# Substitutions in a minibinder against an acyl carrier protein

The target was the acyl carrier protein of *Saccharopolyspora erythraea*.

Target sequence: MDRKEIFERIEQVLAEQLGIPAEQITEEADLREDLGMDSLDLVELVSALEDEVGMRVEQSQLEGIETVGHVMELTLDLVARLATASAADKPEAAS

Starting binder: PEEGLTARERREARRERRKDFIIEIYNSLRELLELAKKIPDEEIRERVVSRIEVYLFLLKKFMP

Computed backbone of the complex, before any changes:
Amino acid sequence: MDRKEIFERIEQVLAEQLGIPAEQITEEADLREDLGMDSLDLVELVSALEDEVGMRVEQSQLEGIETVGHVMELTLDLVARLATASAADKPEAAS
Amino acid sequence: PEEGLTARERREARRERRKDFIIEIYNSLRELLELAKKIPDEEIRERVVSRIEVYLFLLKKFMP
């Protein structure tokens, strides 16, 4: 999975839901301090990413989430878990 | 009238109202967590509990 595609999706959610100009959305941007998110905004962002990927986050994956870059890493982990689950389903059936 | 408030003051007032709502949601989810722990089916219980705990963590993270 492409980090750029994930970043663009995160940017889209932040812009649509928080009205944050795309130019303020960088990997280093602090979700609370720089982007002004509150807890409901965070829930909505994570839930939107879970729906996009089709995987659920685990609580342990949420430790230390403070920046957009941290959310990108969370999403990459979700994508990797989905790819593992899909591969197990498809290769077994094909064989 | 509310037209006398600056944009900053309106955003601050909205954020204050959202804080109370966030606290209420957090408390409601805590109650649901306790009920979910009583679900007899282990697979369903584990999935529901884990999901509620994720939301509790997220709500608490930006709620000092």

All structures and outcomes here were predicted by computation, not measured in an experiment.

## Step 1: I22V+R47F+R51N+Y55F

In the starting binder, the first template, Ile22 lay against target Asp38, Ser39 and Leu40. On binder helix 2, Arg47 sat near target Arg56, Arg51 formed a salt bridge with Glu50, and Tyr55 hydrogen-bonded to Ser47.

The variant ranked lower. Val22 reached only Leu40, Phe47 found no steady partner, and the Glu50 and Ser47 bonds disappeared. These losses probably outweighed the new hydrogen bonds, including one from Asn51 to Arg56.

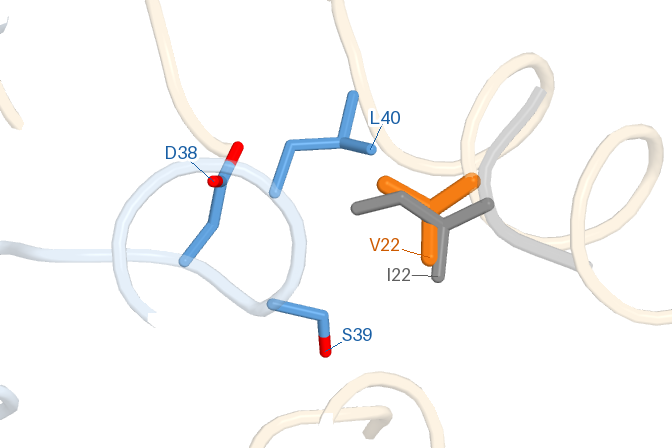
I22V beside target Asp38, Ser39 and Leu40, with the old side chain gray, the new one orange and target residues blue. Dashes in these pictures mark polar contacts in a single prediction; the description keeps to bonds found in a majority of the models.

## Step 2: R47Q+R51Q+L58M+F62I

Both binder arginines lay near target Arg56. Leu58 nestled among target Leu42, Val43, Val46 and Leu62, while Phe62, in the loop after helix 2, covered a patch including target Leu31, Met37 and Leu42.

Predicted binding was far weaker, and the binder could not be placed reliably. Altering two hydrophobic anchors together may have been responsible.

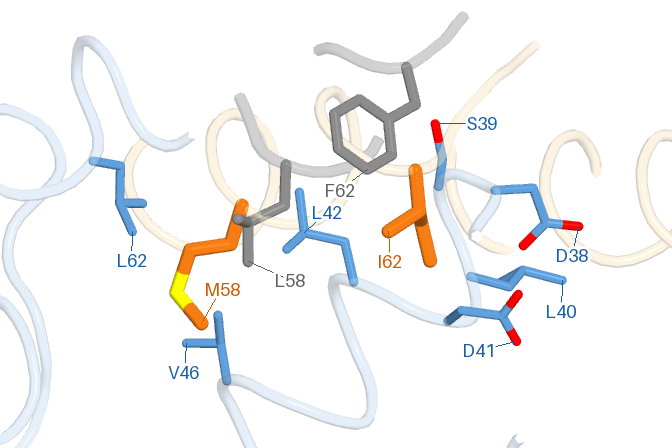
F62I and L58M, laid onto the template's pose, near target Asp38, Ser39, Leu42, Val46 and Leu62.

## Step 3: D20P+F62W

Binder Asp20 had no lasting target contact, whereas Phe62 supplemented its packing with a backbone hydrogen bond to target Ser39.

The ranking was essentially unchanged, and the template stayed. Trp62 covered much the same patch and made a backbone bond to target Arg32, but neither it nor binder Met63 bonded to Ser39. Proline tends to strain a helix, so opposing effects may have cancelled.

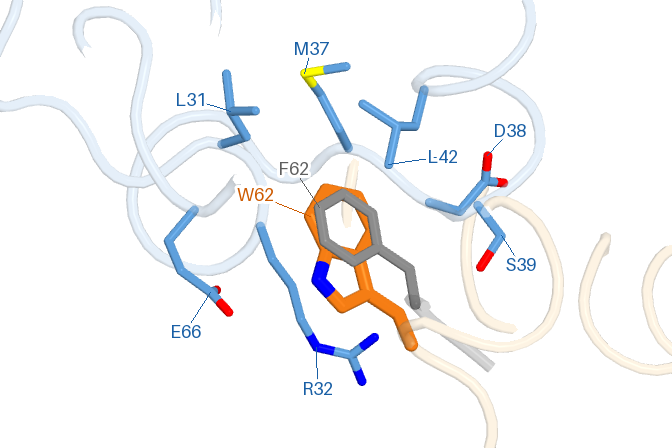
F62W among target Leu31, Arg32, Met37, Ser39 and Leu42.

## Step 4: R18K+F21P

On binder helix 1, Arg18 formed salt bridges with target Asp38 and Asp41, and Phe21 rested on Leu40.

This pair ranked lower. Neither new residue held a contact. Lysine probably could not span two carboxylates as arginine's broad guanidinium group had, and proline removed an aromatic surface while possibly distorting the helix.

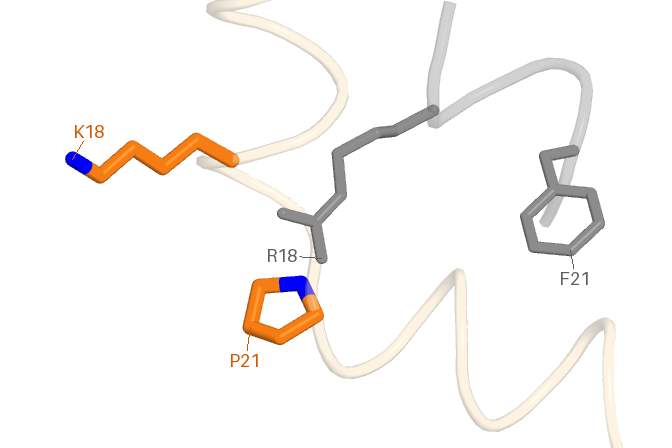
R18K and F21P, with the old binder laid onto the new pose.

## Step 5: E2D+R15K+E24R+F62W

Of these binder residues, only Phe62 engaged the target steadily, at the patch around Leu31 and Met37.

Predicted binding was stronger, and the variant became the template. Trp62 occupied that patch, and Lys15 reached target Arg32 despite their like charges. The larger ring may have helped, but F62W had brought no net gain in step 3, and no substitution could be credited alone.

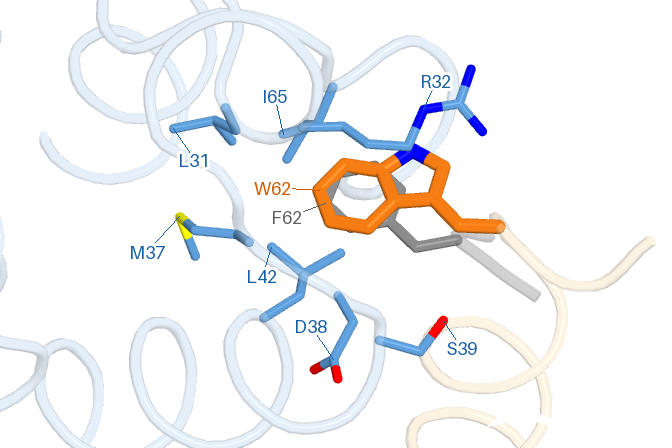
F62W with target Leu31, Arg32, Met37, Leu42 and Ile65.

## Step 6: F21V+R51W

Binder Phe21 touched target Leu40, and Arg51 paired with target Glu50 while lying along Arg56.

The result ranked below the template. Val21 lost Leu40, and Trp51 kept Arg56 but could not form the salt bridge. A new hydrogen bond from binder Tyr55 to Glu50 apparently did not make up the difference.

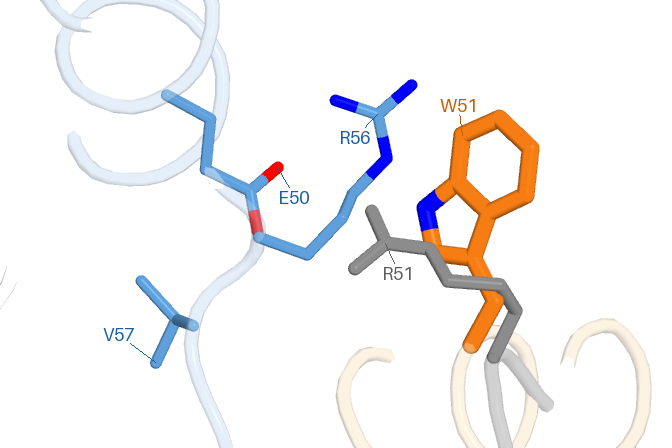
R51W near target Glu50, Arg56 and Val57.

## Step 7: R11M+K61F

Binder Arg11 lay against target Gly36. Lys61 contacted target Leu42 and Ile65 and hydrogen-bonded to the Ile65 backbone.

Predicted binding became much weaker. Met11 lost contact, Phe61 only grazed Ile65, and binder Arg14 lost its salt bridge to target Asp41. Neither new side chain could donate a hydrogen bond, which likely suited these partly polar sites poorly.

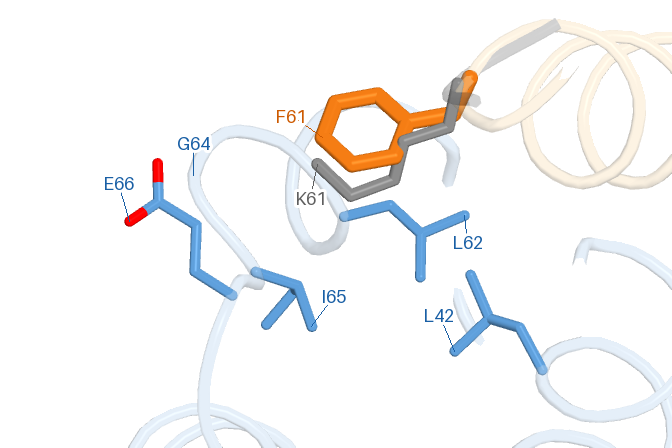
K61F beside target Leu42, Ile65 and Glu66.

## Step 8: R11W+F57L

Binder Arg11 touched target Gly36, and the Phe57 ring spread across target Gln59, Leu62 and Glu63.

These substitutions lowered the ranking. Trp11 had no stable partner, and Leu57 no longer reached Glu63. Either loss could have mattered, and bulk alone did not preserve the contact at position 11.

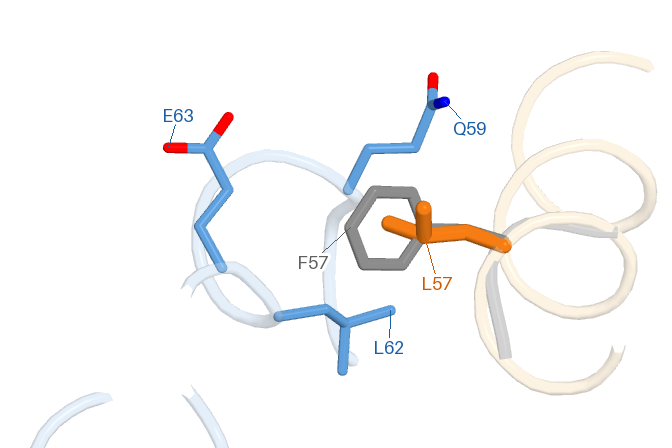
F57L against target Gln59, Leu62 and Glu63.

## Step 9: A7S+E53K

Binder Ala7 made no regular contact, and Glu53 just brushed target Gln59.

The variant ranked higher and was carried forward as the template. Neither position gained contacts, although binder Lys15 now touched target Met37. The contacts explained little; exchanging a negative charge for a positive one may have suited this acidic target.

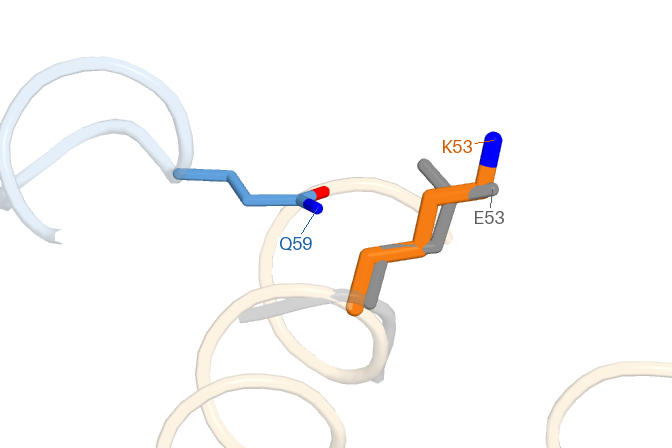
E53K near target Gln59.

## Step 10: K15P+R51M+F57D+L58I

Binder Lys15 bonded to the backbone of target Arg32, and Arg51 paired with Glu50. Phe57 and Leu58 covered neighboring surfaces that shared target Leu62.

The combination ranked far lower. Ile58 retained its partners, but Pro15 lost contact, Met51 gave up the salt bridge, and Asp57 held only target Gln59. A proline within helix 1 and a carboxylate near target Glu63 were plausible further costs.

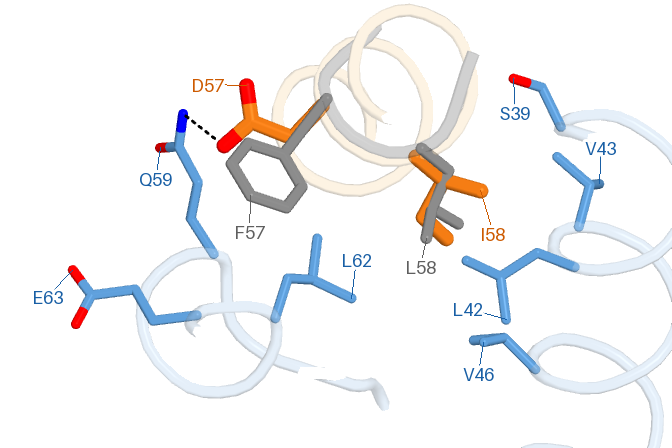
L58I and F57D with target Leu42, Val43, Val46, Gln59, Leu62 and Glu63.

## Step 11: R47E+Y55D

In this template, binder Arg47 had no steady partner, and Tyr55 rested on target Val43.

Predicted binding weakened. Glu47 gained a salt bridge with target Arg56, but Asp55 scarcely reached Val43, and binder Arg11 exchanged its bonds to target Leu18, Gly36 and Asp41 for one to Gln24. The new charge pair seemed insufficient to offset these losses.

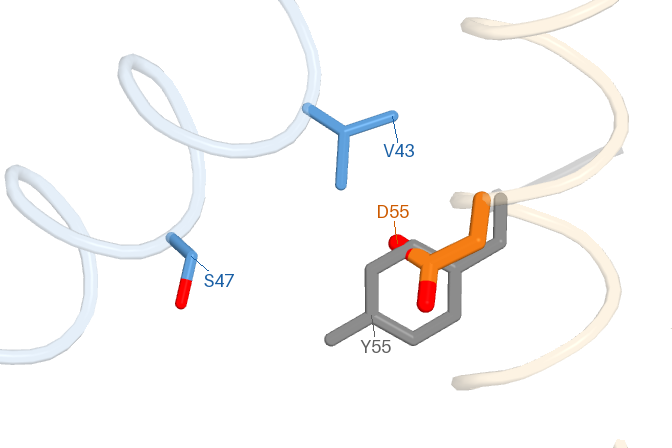
Y55D beside target Val43 and Ser47.

## Step 12: R8E+R51Y+F57M+L58M

Binder Arg8 skimmed target Glu33, Arg51 bridged to Glu50, and Phe57 and Leu58 both leaned on target Leu62.

The design fell far down the ranking. No trustworthy binding arrangement emerged, so its contacts could not be read. Reduced positive charge and two flexible methionines at central packing positions were possible causes.

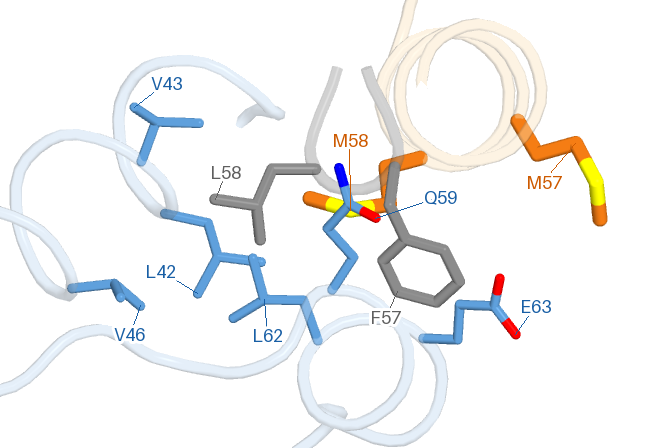
L58M and F57M with target Leu42, Val43, Val46, Gln59, Leu62 and Glu63.

## Step 13: P1S+R8H

Pro1, at the binder's N-terminus, had no consistent contact, and Arg8 lay at the fringe of target Glu33.

Predicted binding strengthened, making this the new template. Ser1 and His8 stayed equally peripheral, while distant binder Lys61 gained a salt bridge with target Glu66. The local contacts did not explain the gain, which may have been indirect.

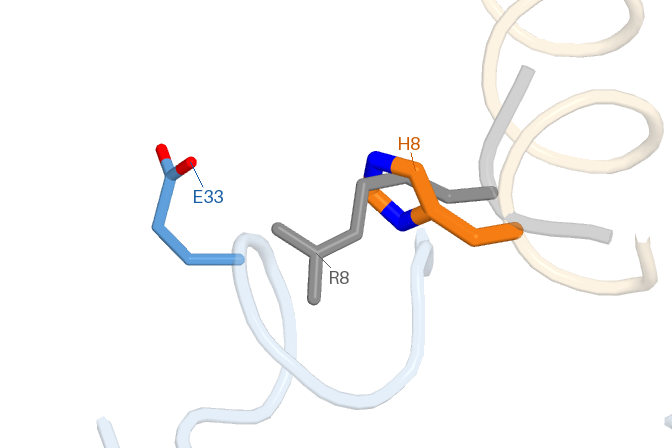
R8H near target Glu33.

## Step 14: F57M+W62Y

Binder Phe57 covered target Gln59, Leu62 and Glu63, and binder Trp62 lay on target Leu31, Arg32, Met37, Asp38 and Leu42.

This variant ranked much lower. Met57 kept the same partners, but Tyr62 lost Leu31 and Met37, and helix 1 shed contacts with target Arg32 and Gly36. A smaller ring with a polar tip probably fitted the hydrophobic patch badly, though Met57 may have contributed.

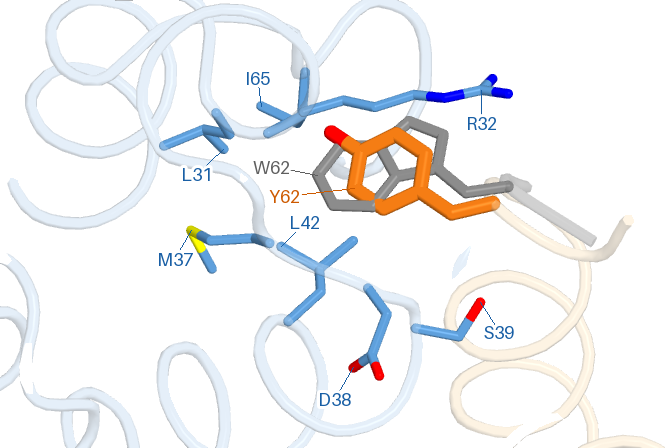
W62Y among target Leu31, Arg32, Met37, Asp38 and Leu42.

## Step 15: F57L+W62M

The same binder positions changed again: Phe57, which reached target Glu63, and Trp62, which reached target Met37.

Weaker binding was predicted. Both of those contacts disappeared, as did the bonds from binder Lys61 to target Ile65 and Glu66. Only phenylalanine and tryptophan had shown contact with Met37 from position 62, suggesting a preference for a broad, largely nonpolar ring.

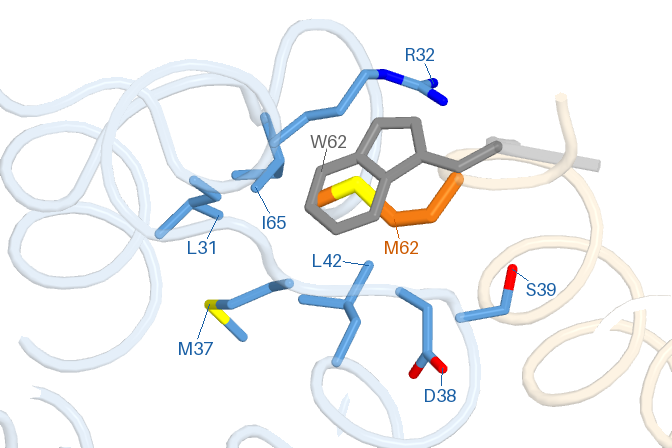
W62M beside target Leu31, Arg32, Met37 and Leu42.

## Step 16: R11Y+F21M+F57L+L58V

Binder Arg11 bonded to the backbones of target Leu18, Leu35 and Gly36 and paired with Asp41. The contacts of Phe21, Phe57 and Leu58 included target Leu40, Glu63 and Val46, respectively.

The ranking dropped sharply. Met21 kept Leu40, but Tyr11 lost the whole polar network, Leu57 lost Glu63, and Val58 fell short of Val46. Missing bonds and thinner packing probably compounded each other.

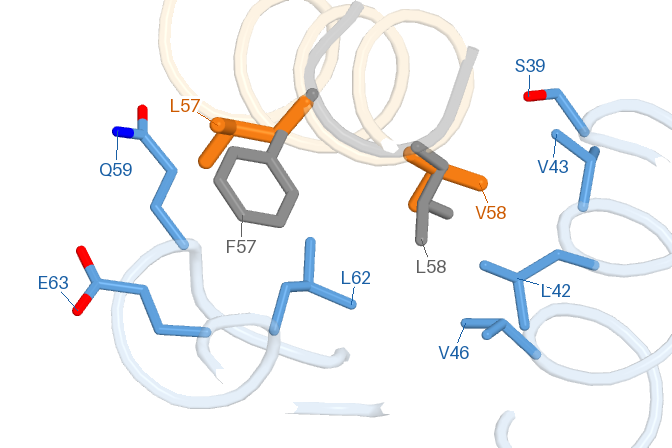
L58V and F57L with target Leu42, Val43, Val46, Gln59, Leu62 and Glu63.

## Step 17: E12D+R14Y+K61R+M63L

Binder Glu12 and Met63 made only glancing contacts. Arg14 paired with target Asp41, and Lys61 engaged target Leu42, Ile65 and Glu66.

Predicted binding was far weaker than the template's. Tyr14 lost the salt bridge, Arg61 retained only Ile65, and binder Arg11 lost part of its network. Conserving the charge at position 61 did not conserve its contacts, perhaps because arginine's shape differs.

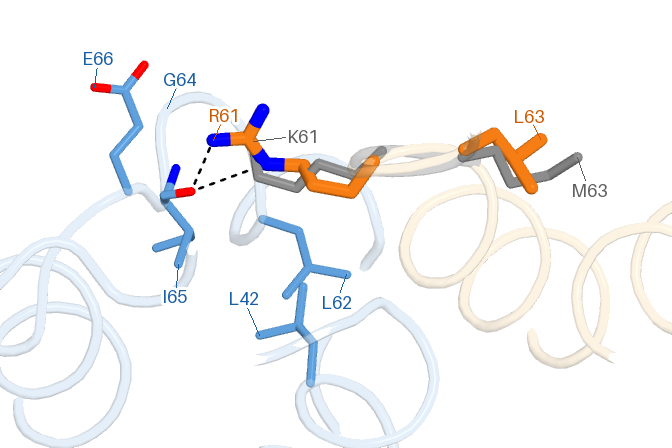
K61R and M63L near target Leu42, Ile65 and Glu66.

## Step 18: I22M+R51V

Binder Ile22 sat against target Asp38, Ser39 and Leu40, while Arg51 held target Glu50.

The pair ranked far below the template. Met22 kept its neighbors, but Val51 lost the salt bridge, and binder Arg11 lost bonds to target Leu18, Gly36 and Asp41. The missing Glu50 bridge was a likely cost, although methionine might also have nudged helix 1.

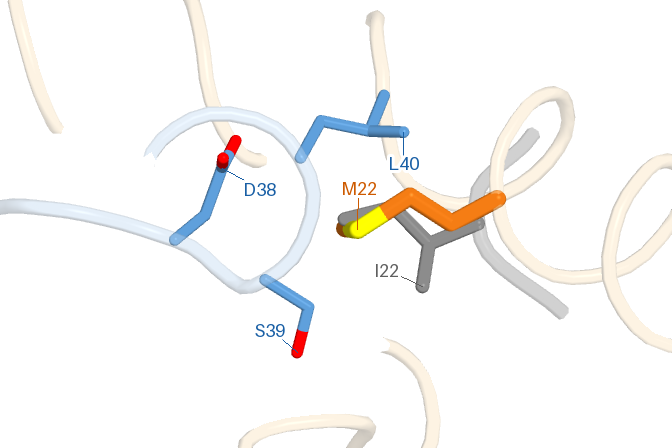
I22M against target Asp38, Ser39 and Leu40.

## Step 19: K15M+I25E+K53R+L58K

Binder Lys15 contacted target Arg32, Gly36 and Met37, and Lys53 grazed Gln59. Ile25 rested on target Leu40, and Leu58 sat in the hydrophobic cluster around target Val46.

Much weaker binding was predicted, with no dependable placement of the binder. The likeliest cause was putting charges at positions 25 and 58, since burying a charge against nonpolar side chains is costly.

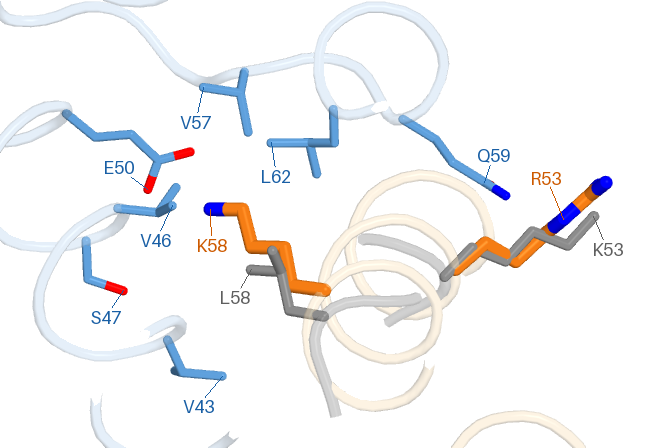
L58K and K53R, laid onto the template's pose, near target Val43, Val46, Gln59 and Leu62.

## The final template

The best design came from step 13 and carried P1S+E2D+A7S+R8H+R15K+E24R+E53K+F62W. It ranked far higher than the start, and its interface was predicted with confidence.

Final sequence: SDEGLTSHERREARKERRKDFIIRIYNSLRELLELAKKIPDEEIRERVVSRIKVYLFLLKKWMP

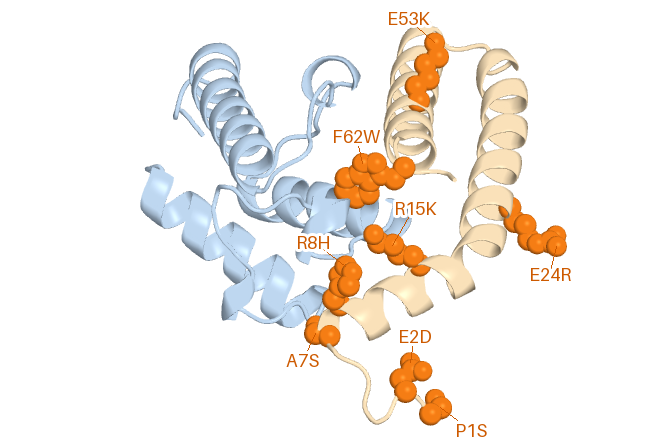
The final complex, with the target pale blue, the binder pale orange and side chains that differ from the start as orange spheres.

## What this target wants from a binder

Substitutions always came in groups, so preferences at single positions remained inferences. The predictions favored a hydrophobic center: binder Leu58 against target Leu42, Val43, Val46 and Leu62; tryptophan or phenylalanine at binder position 62 over target Leu31 and Met37; and binder Phe57 across target Gln59, Leu62 and Glu63. Binder Phe21, Ile22 and Ile25 covered target Leu40, while Tyr55 and Leu59 covered target Val43.

Around this center, they favored positive side chains that donate hydrogen bonds. Binder Arg11, Arg14 and Arg18 met the target's acidic Asp38 and Asp41 patch, Arg51 met Glu50, and Lys61 met Glu66. Arg11, Lys15 and Lys61 also bonded to the target's backbone.

The changes to avoid, by these predictions, were shrinking or charging the hydrophobic residues, replacing the salt-bridging ones, and putting proline at helical contact positions. Every design that ranked higher kept the main contact residues, apart from F62W, and otherwise changed the periphery.